# Reading a minibinder interface on a YwqK family antitoxin

The starting design is a helical minibinder of 71 residues, set against a toxin-antitoxin system YwqK family antitoxin from Pontibacter, or possibly one domain of it.

Target: MSETYMGQRHGGTSVYYENGNMKTYAMYKQGLPHGDTIAYYLNGRKEFEGKYVEGMADSTSTYYTEDGKIRTIMNHKDGVMHGPFVRYFPRTDVVFMEGQYMNGKVVDTLEIYHDNGIKVRECYFNRNGENIGCKDF

Starting binder: LVEKLEELFREMREVQGDAGKKEIEMFKELLEEYKGNPKRLKRLEKVVRQYIETQRQIVEILRELIEKERR

Modelled complex:
């Protein structure tokens, strides 16, 4: 279901799979994503949820695997990755990788883990997002 | 500009494979909505370029780690 005004998407817009299950729900303002956006797998579980301001990603986006577990958490500011991020091994609660973005660049420390929870690599970044070395474990 | 963005979308797919599928879909929607607005298209290009650059960096680190584990 969608609403339009003067040929532009405005308000809630829904897209459906061929079997009638909801595939995507997004809020629009003047043809641009603005507000909540949610995508679903065919099985009805969330695939993605995030927030947009005038077409640009803002705040937290969350990606899921088909079983409902979190795959990725990402943060944005004005469309650019900014803030913490975490990736999990698919269909688990075990962290695969985590770090920080600042204005689209990885900064500080990127940590990478084995699927048993043990850290395997830690990489360091300066304020310009340049990798200045890694430590293996 | 539209052609340049479509080239960038192909580059995103090469860097990420399926991992960035939802981001690519959203960027393609924005491209359609932004057609006819050069200022918005330029901003979209900048955001997409930044996204690709960052993902390459992470993918390269992961590739190096995988190669080291294989010997």
């Amino acid at each position: 279901m969608s609403e339009t005004y003067m040929g532009q998407r405005h308000g809630g817009t829904s897209v459906y799979y061929e079997n009638g299950n909801m595939k995507t729900y997004a809020m629009y303002k003047q043809g641009l994503p603005h507000g909540d956006t949610i995508a679903y797998y065919l099985n009805g579980r969330k695939e993605f949820e995030g927030k947009y301001v005038e077409g640009m990603a803002d705040s937290t986006s969350t990606y899921y695997t088909e079983d409902g577990k979190i795959r990725t958490i990402m943060n944005h500011k004005d469309g650019v990755m900014h803030g913490p991020f975490v990736r999990y091994f698919p269909r688990t609660d075990v962290v695969f990788m985590e770090g920080q973005y600042m204005n689209g660049k990885v900064v500080d420390t990127l940590e990478i883990y084995h699927d048993n929870g043990i850290k395997v690599r830690e990489c360091y970044f300066n304020r310009n997002g340049e990798n200045i070395g890694c430590k293996d474990f | 500009l539209v052609e340049k963005l479509e080239e960038l979308f192909r580059e995103m797919r090469e860097v990420q494979g399926d991992a960035g599928k939802k981001e690519i879909e959203m960027f393609k929607e924005l491209l359609e909505e932004y057609k006819g607005n050069p200022k918005r298209l330029k901003r979209l290009e900048k955001v997409v370029r930044q996204y690709i650059e960052t993902q390459r960096q992470i993918v390269e680190i992961l590739r190096e780690l995988i190669e080291k584990e294989r010997r």

The binder's helix 3 lies across the target's strands and loops, reaching from Leu32 and Met56, past Phe96, Met97 and Ile112, to Arg121 and Asp136. Helix 2 sits alongside, meeting the target's Glu47, Tyr52 and Tyr63.

Every structure and binding outcome here is computed rather than measured. Each trial makes replacements in the current lead, initially the starting design, and is compared with it.

## Trial 1: p.Val47Leu/p.Thr54Trp

In helix 3, binder Val47 rests on target Gly79, while Thr54 meets target Tyr101 and hydrogen-bonds to the Gly104 backbone. What this pair does, in the prediction, is reduce binding. No reliable bound arrangement emerges. Tryptophan may be too bulky for threonine's place, but either replacement could be responsible.

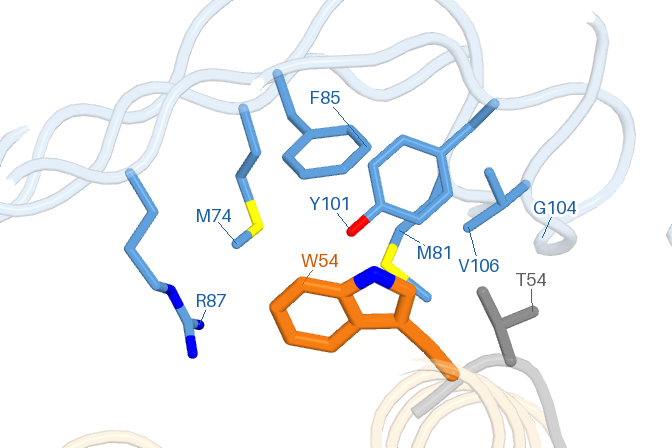
Binder p.Thr54Trp near target Met81, Tyr101 and Gly104, with the old side chain gray, the new one orange and target residues blue. In every panel, a dashed line is a polar contact in that particular model; some don't hold up in repeat predictions, and the text doesn't count them.

## Trial 2: p.Met26Ser/p.Lys68Asp

Binder Met26, in helix 2, leans on target Tyr52. Lys68, in helix 3, forms a salt bridge with target Asp136, close to the positive Arg121. There is reason to expect that these replacements make binding weaker. The variant's placement is uncertain. Serine offers less nonpolar surface and aspartate could repel Asp136, so both are plausible causes.

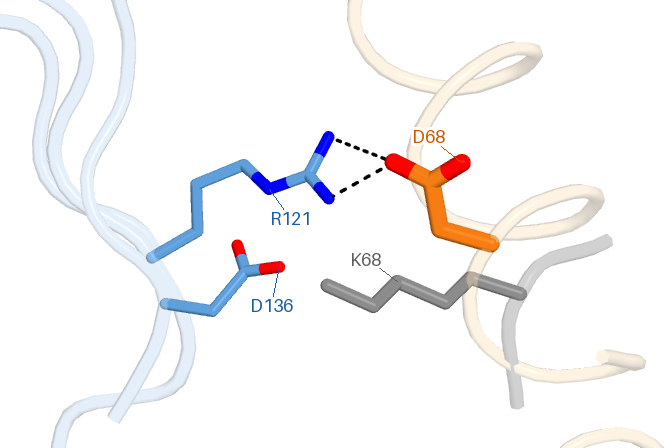
Binder p.Lys68Asp with target Arg121 and Asp136.

## Trial 3: p.Glu33Asp/p.Thr54Glu

Binder Glu33, in helix 2, grazes target Gly31 and Leu32, and Thr54 sits against target Tyr101 and Gly104. Against the target, the variant is predicted to perform worse than the current lead. Again the model cannot settle on a complex. Position 54 may need a compact side chain, although neither replacement there is tested alone.

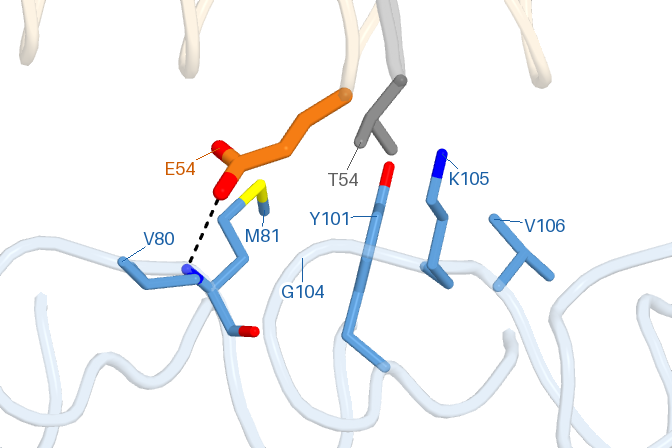
Binder p.Thr54Glu among target Met81, Tyr101 and Gly104.

## Trial 4: p.Glu29Tyr/p.Arg43Met

Binder Glu29, in helix 2, has no lasting target contact. Arg43, in helix 3, touches target Met56 and engages Asp78 through a salt bridge and a hydrogen bond to its backbone. Judged against the current lead, the pair confers essentially no change in predicted binding. Tyr29 reaches target Tyr28 and the Gly31 backbone, while Met43 keeps only Met56. Gain and loss may cancel, or both may matter little.

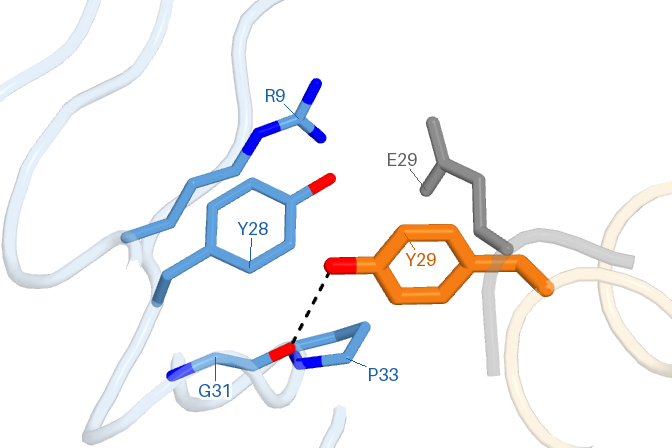
Binder p.Glu29Tyr near target Tyr28 and Gly31.

## Trial 5: p.Arg43His/p.Lys68Arg

Both binder residues form salt bridges, Arg43 with target Asp78 and Lys68 with target Asp136. The computed outcome for engagement of the target is little change. His43 loses its bridge but keeps Met56 and the Asp78 backbone, Arg68 preserves lysine's contacts, and binder Arg40 gains a bridge to target Glu54. The charge at 43 appears dispensable here.

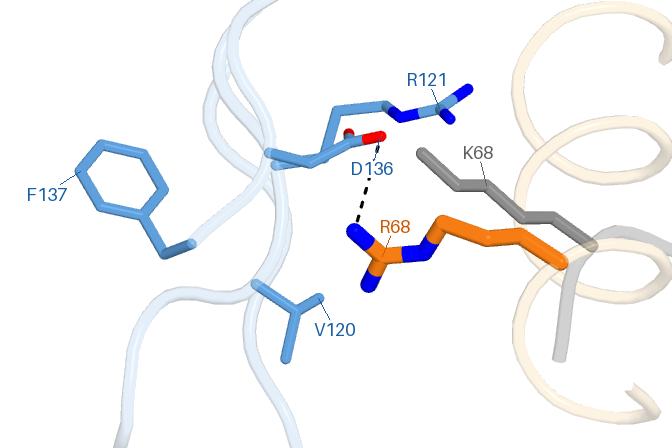
Binder p.Lys68Arg with target Arg121 and Asp136.

## Trial 6: p.Lys22Leu

Binder Lys22, in helix 2, lies against target Tyr63 and Glu47, forming a salt bridge with the latter. What p.Lys22Leu does, basically, is leave predicted binding as it was. Leucine keeps both neighbours and adds target Phe48, so nonpolar contact may compensate for the missing bridge.

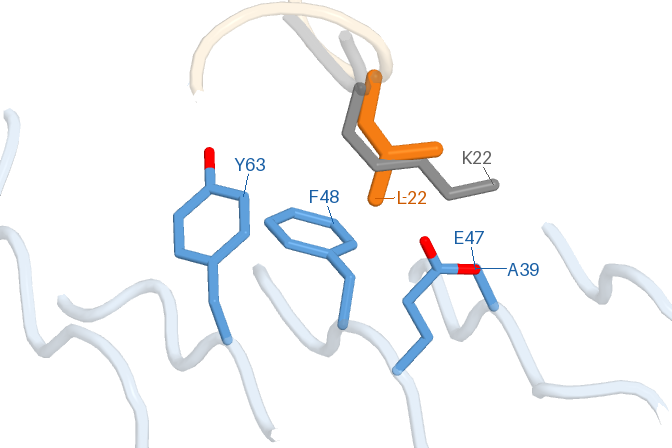
Binder p.Lys22Leu among target Glu47, Phe48 and Tyr63.

## Trial 7: p.Leu30Arg

Binder Leu30, in helix 2, rests on Gly55 in a target loop. There is reason to expect that p.Leu30Arg makes binding stronger. Arginine only brushes target Pro33, Tyr52 and Gly55, but binder Glu33 now hydrogen-bonds to target Tyr28 and meets Pro33. The benefit may be indirect, with arginine helping to position its neighbour. This variant becomes the current lead.

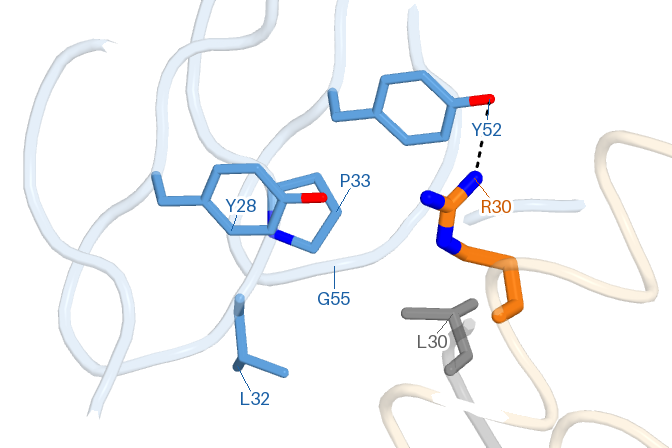
Binder p.Leu30Arg near target Pro33, Tyr52 and Gly55.

## Trial 8: p.Leu44Phe/p.Glu69Met

Neither Leu44 nor Glu69, both in the binder's helix 3, touches the target consistently. The variant is predicted to perform better than the current lead. Phe44 still has no firm partner, Met69 skims target His114, and binder Thr54 gains target Met81. These contacts hardly explain the result or say which replacement matters. Both are carried forward.

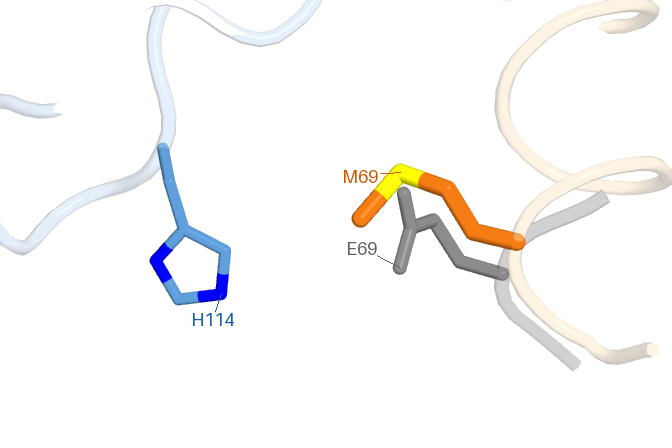
Binder p.Glu69Met near target His114.

## Trial 9: p.Gln16Met

Binder Gln16, in helix 1, makes glancing contact with target Arg87. Judged against the current lead, p.Gln16Met confers no clear change in modelled binding. Methionine is just as loosely engaged, suggesting that this side chain contributes little here. Glutamine stays.

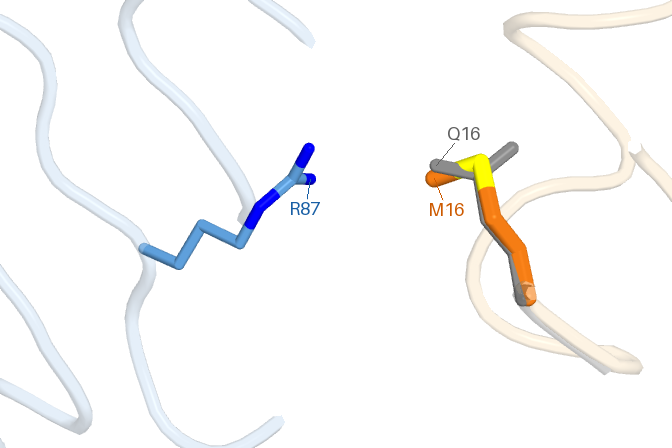
Binder p.Gln16Met near target Arg87.

## Trial 10: p.Glu33Arg

Binder Glu33 hydrogen-bonds to target Tyr28 and lies against Pro33. The predicted outcome of p.Glu33Arg for engagement of the target is a loss. Arginine makes only faint contacts, and binder Arg30, Tyr34 and Thr54 lose their packing with target Tyr52, Leu32 and Met81, respectively. Glutamate's reach and ability to accept a hydrogen bond probably help seat helix 2.

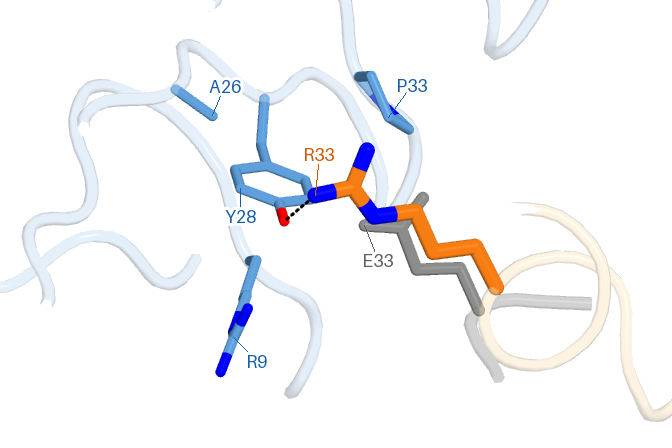
Binder p.Glu33Arg near target Tyr28 and Pro33.

## Trial 11: p.Arg30Asn/p.Leu62Glu

In the current lead's model, binder Arg30 touches and hydrogen-bonds to target Tyr52. Leu62, in helix 3, nestles among target Phe96, Met97 and Ile112. What this pair does, by prediction, is reduce binding sharply. Asn30 scarcely reaches Tyr52, and Glu62 loses Ile112. Binder Glu33 also loses target Tyr28 and Pro33, and Glu23 loses a salt bridge to target Arg87. Burying a charge in a hydrophobic patch is probably costly, though the shorter residue at 30 may share the blame.

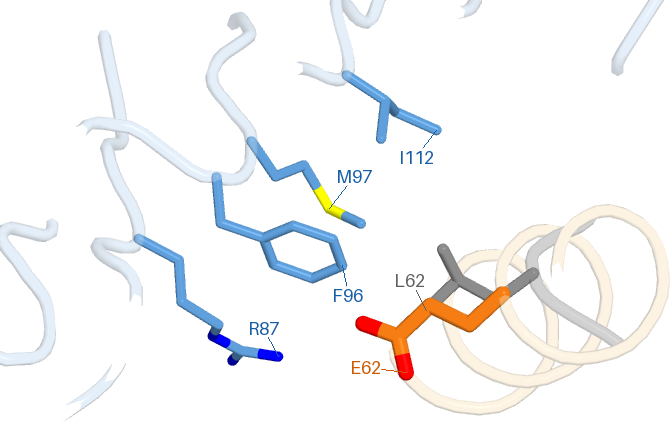
Binder p.Leu62Glu among target Phe96, Met97 and Ile112.

## Trial 12: p.Arg40Ile/p.Val47Arg

In helix 3, binder Arg40 rests on target Leu32, while Val47 now just skirts target Met56, Gly79 and Val80. There is reason to expect that these replacements make binding much stronger. Ile40 touches both Leu32 and Met56. Arg47 lies along the residues valine skirted, forms a salt bridge with target Asp78 and hydrogen-bonds to its backbone, a bond binder Arg43 gives up. Farther off, binder Gln16 and Asp18 engage target Arg71.

Isoleucine seems suited to its nonpolar neighbours, and arginine offers a long stem for packing and a charged tip for Asp78. Their shares of the gain are unknown, and both enter the current lead.

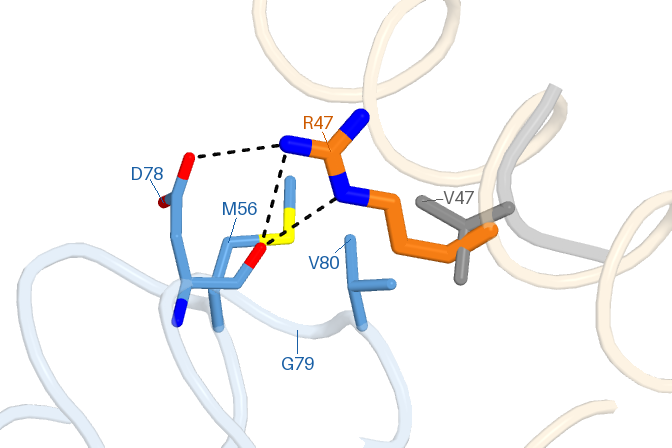
Binder p.Val47Arg with target Met56, Asp78, Gly79 and Val80.

## Trial 13: p.Glu23Arg/p.Leu62Phe

Binder Glu23, in helix 2, touches target Tyr63 and pairs with Arg87, while Leu62 occupies the target's hydrophobic patch. The variant is predicted to perform far worse than the current lead. Arg23 trades the salt bridge for a hydrogen bond to target His76, and Phe62 loses target Met97. Repulsion from Arg87, an ill-fitting ring, or both could be responsible.

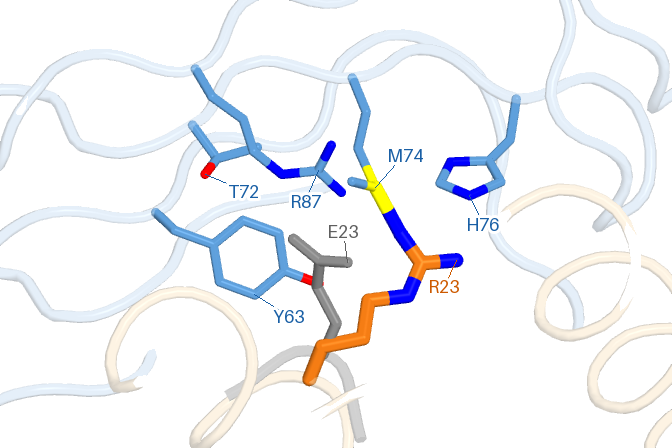
Binder p.Glu23Arg near target Tyr63, His76 and Arg87.

## Trial 14: p.Arg47Glu/p.Leu62Ile

Binder Arg47 holds target Asp78, and Leu62 contacts target Phe96, Met97 and Ile112. Judged against the current lead, the pair confers greatly diminished predicted binding. Glu47 in the binder loses target Asp78 and Val80, Ile62 keeps only Phe96, and the binder's links to target Arg71 disappear. Like charges probably clash at Asp78, and isoleucine's earlier branch may fit the patch poorly.

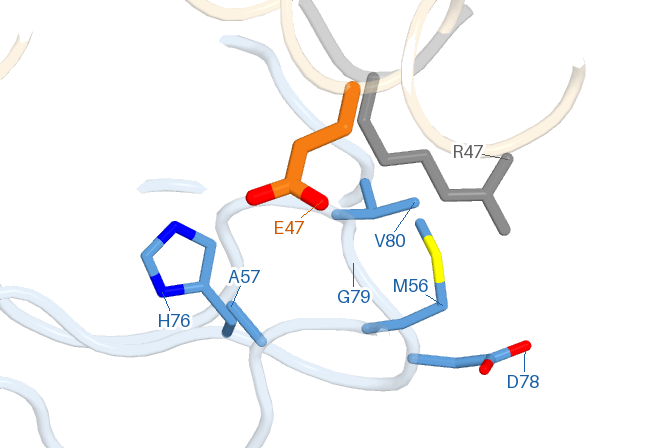
Binder p.Arg47Glu with target Met56, Asp78 and Gly79.

## Trial 15: p.Glu23Phe/p.Ile61Leu

Binder Glu23 pairs with target Arg87, and Ile61, in helix 3, sits against target Leu110, Cys123 and Phe125. The computed outcome for engagement of the target is a loss. Phe23 touches target Tyr63 and His76 but cannot form the salt bridge, and Leu61 loses Leu110. Either missing contact could account for the decline.

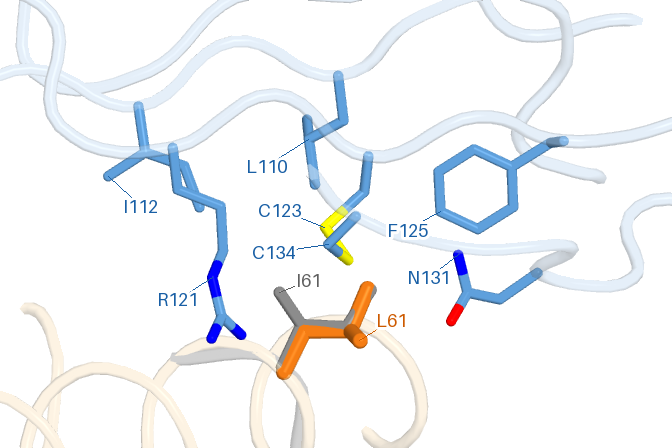
Binder p.Ile61Leu among target Leu110, Cys123 and Phe125.

## Trial 16: p.Arg30Leu

Binder Arg30 now lies against target Pro33 and Tyr52. What restoring leucine does, in the model, is reduce binding. Leu30 keeps only Tyr52, and binder Glu33 loses its packing against target Tyr28. This mirrors trial 7 and supports the inference that arginine helps organise this edge of the interface.

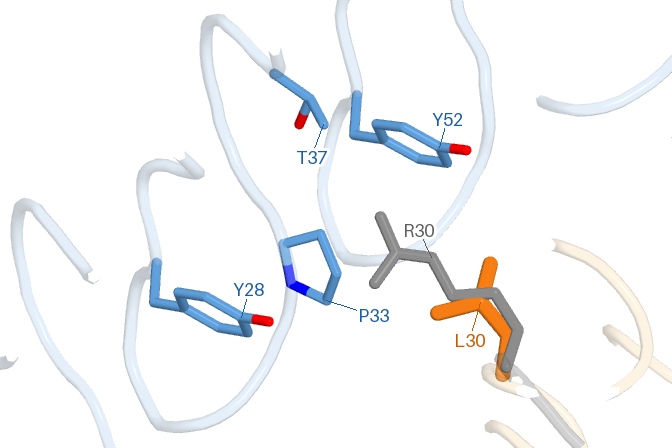
Binder p.Arg30Leu near target Tyr28, Pro33 and Tyr52.

## The final design and what the target wants

The best design comes from trial 12 and carries p.Leu30Arg/p.Arg40Ile/p.Leu44Phe/p.Val47Arg/p.Glu69Met. Its interface is modelled with confidence, and its predicted binding is far better than the starting design's.

Final binder: LVEKLEELFREMREVQGDAGKKEIEMFKERLEEYKGNPKILKRFEKRVRQYIETQRQIVEILRELIEKMRR

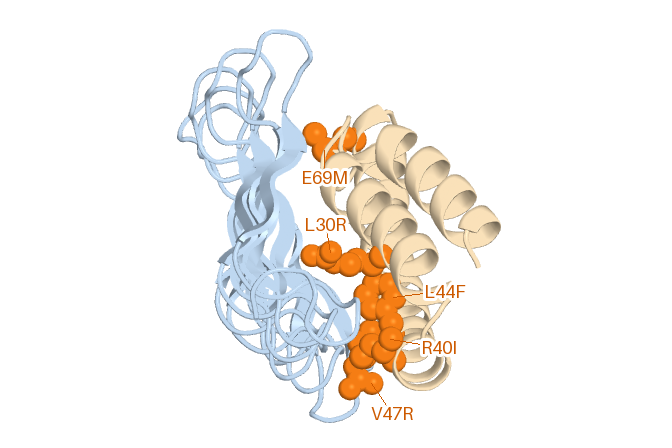
The whole final complex, with the target pale blue, the binder pale orange and side chains that differ from the start as orange spheres.

The predictions favor a hydrophobic stripe on helix 3, with binder Ile58, Ile61, Leu62 and Leu65 covering the target's strands. Shape appears to matter: every variant replacing Leu62 fares far worse, though each carries another replacement. Earlier in the helix, they favor Ile40 against target Leu32 and Met56 together with a long, positive Arg47 reaching target Asp78. Phe44 and Met69 help as a pair, for unclear reasons.

On helix 2, the clearest predicted preferences, each tested alone, are arginine over leucine at binder position 30 and glutamate over arginine at 33, beside the target's Tyr28, Pro33 and Tyr52. Binder positions 16, 22, 29 and 43 appear more tolerant.

On evidence from paired replacements, the predictions also favor keeping a compact threonine at binder position 54, methionine at 26, an acid at 23 facing target Arg87, and a positive residue at 68 facing target Asp136. They argue against bulk at 54, a charge in the patch around 62, and acids at 47 or 68, opposite the target's aspartates.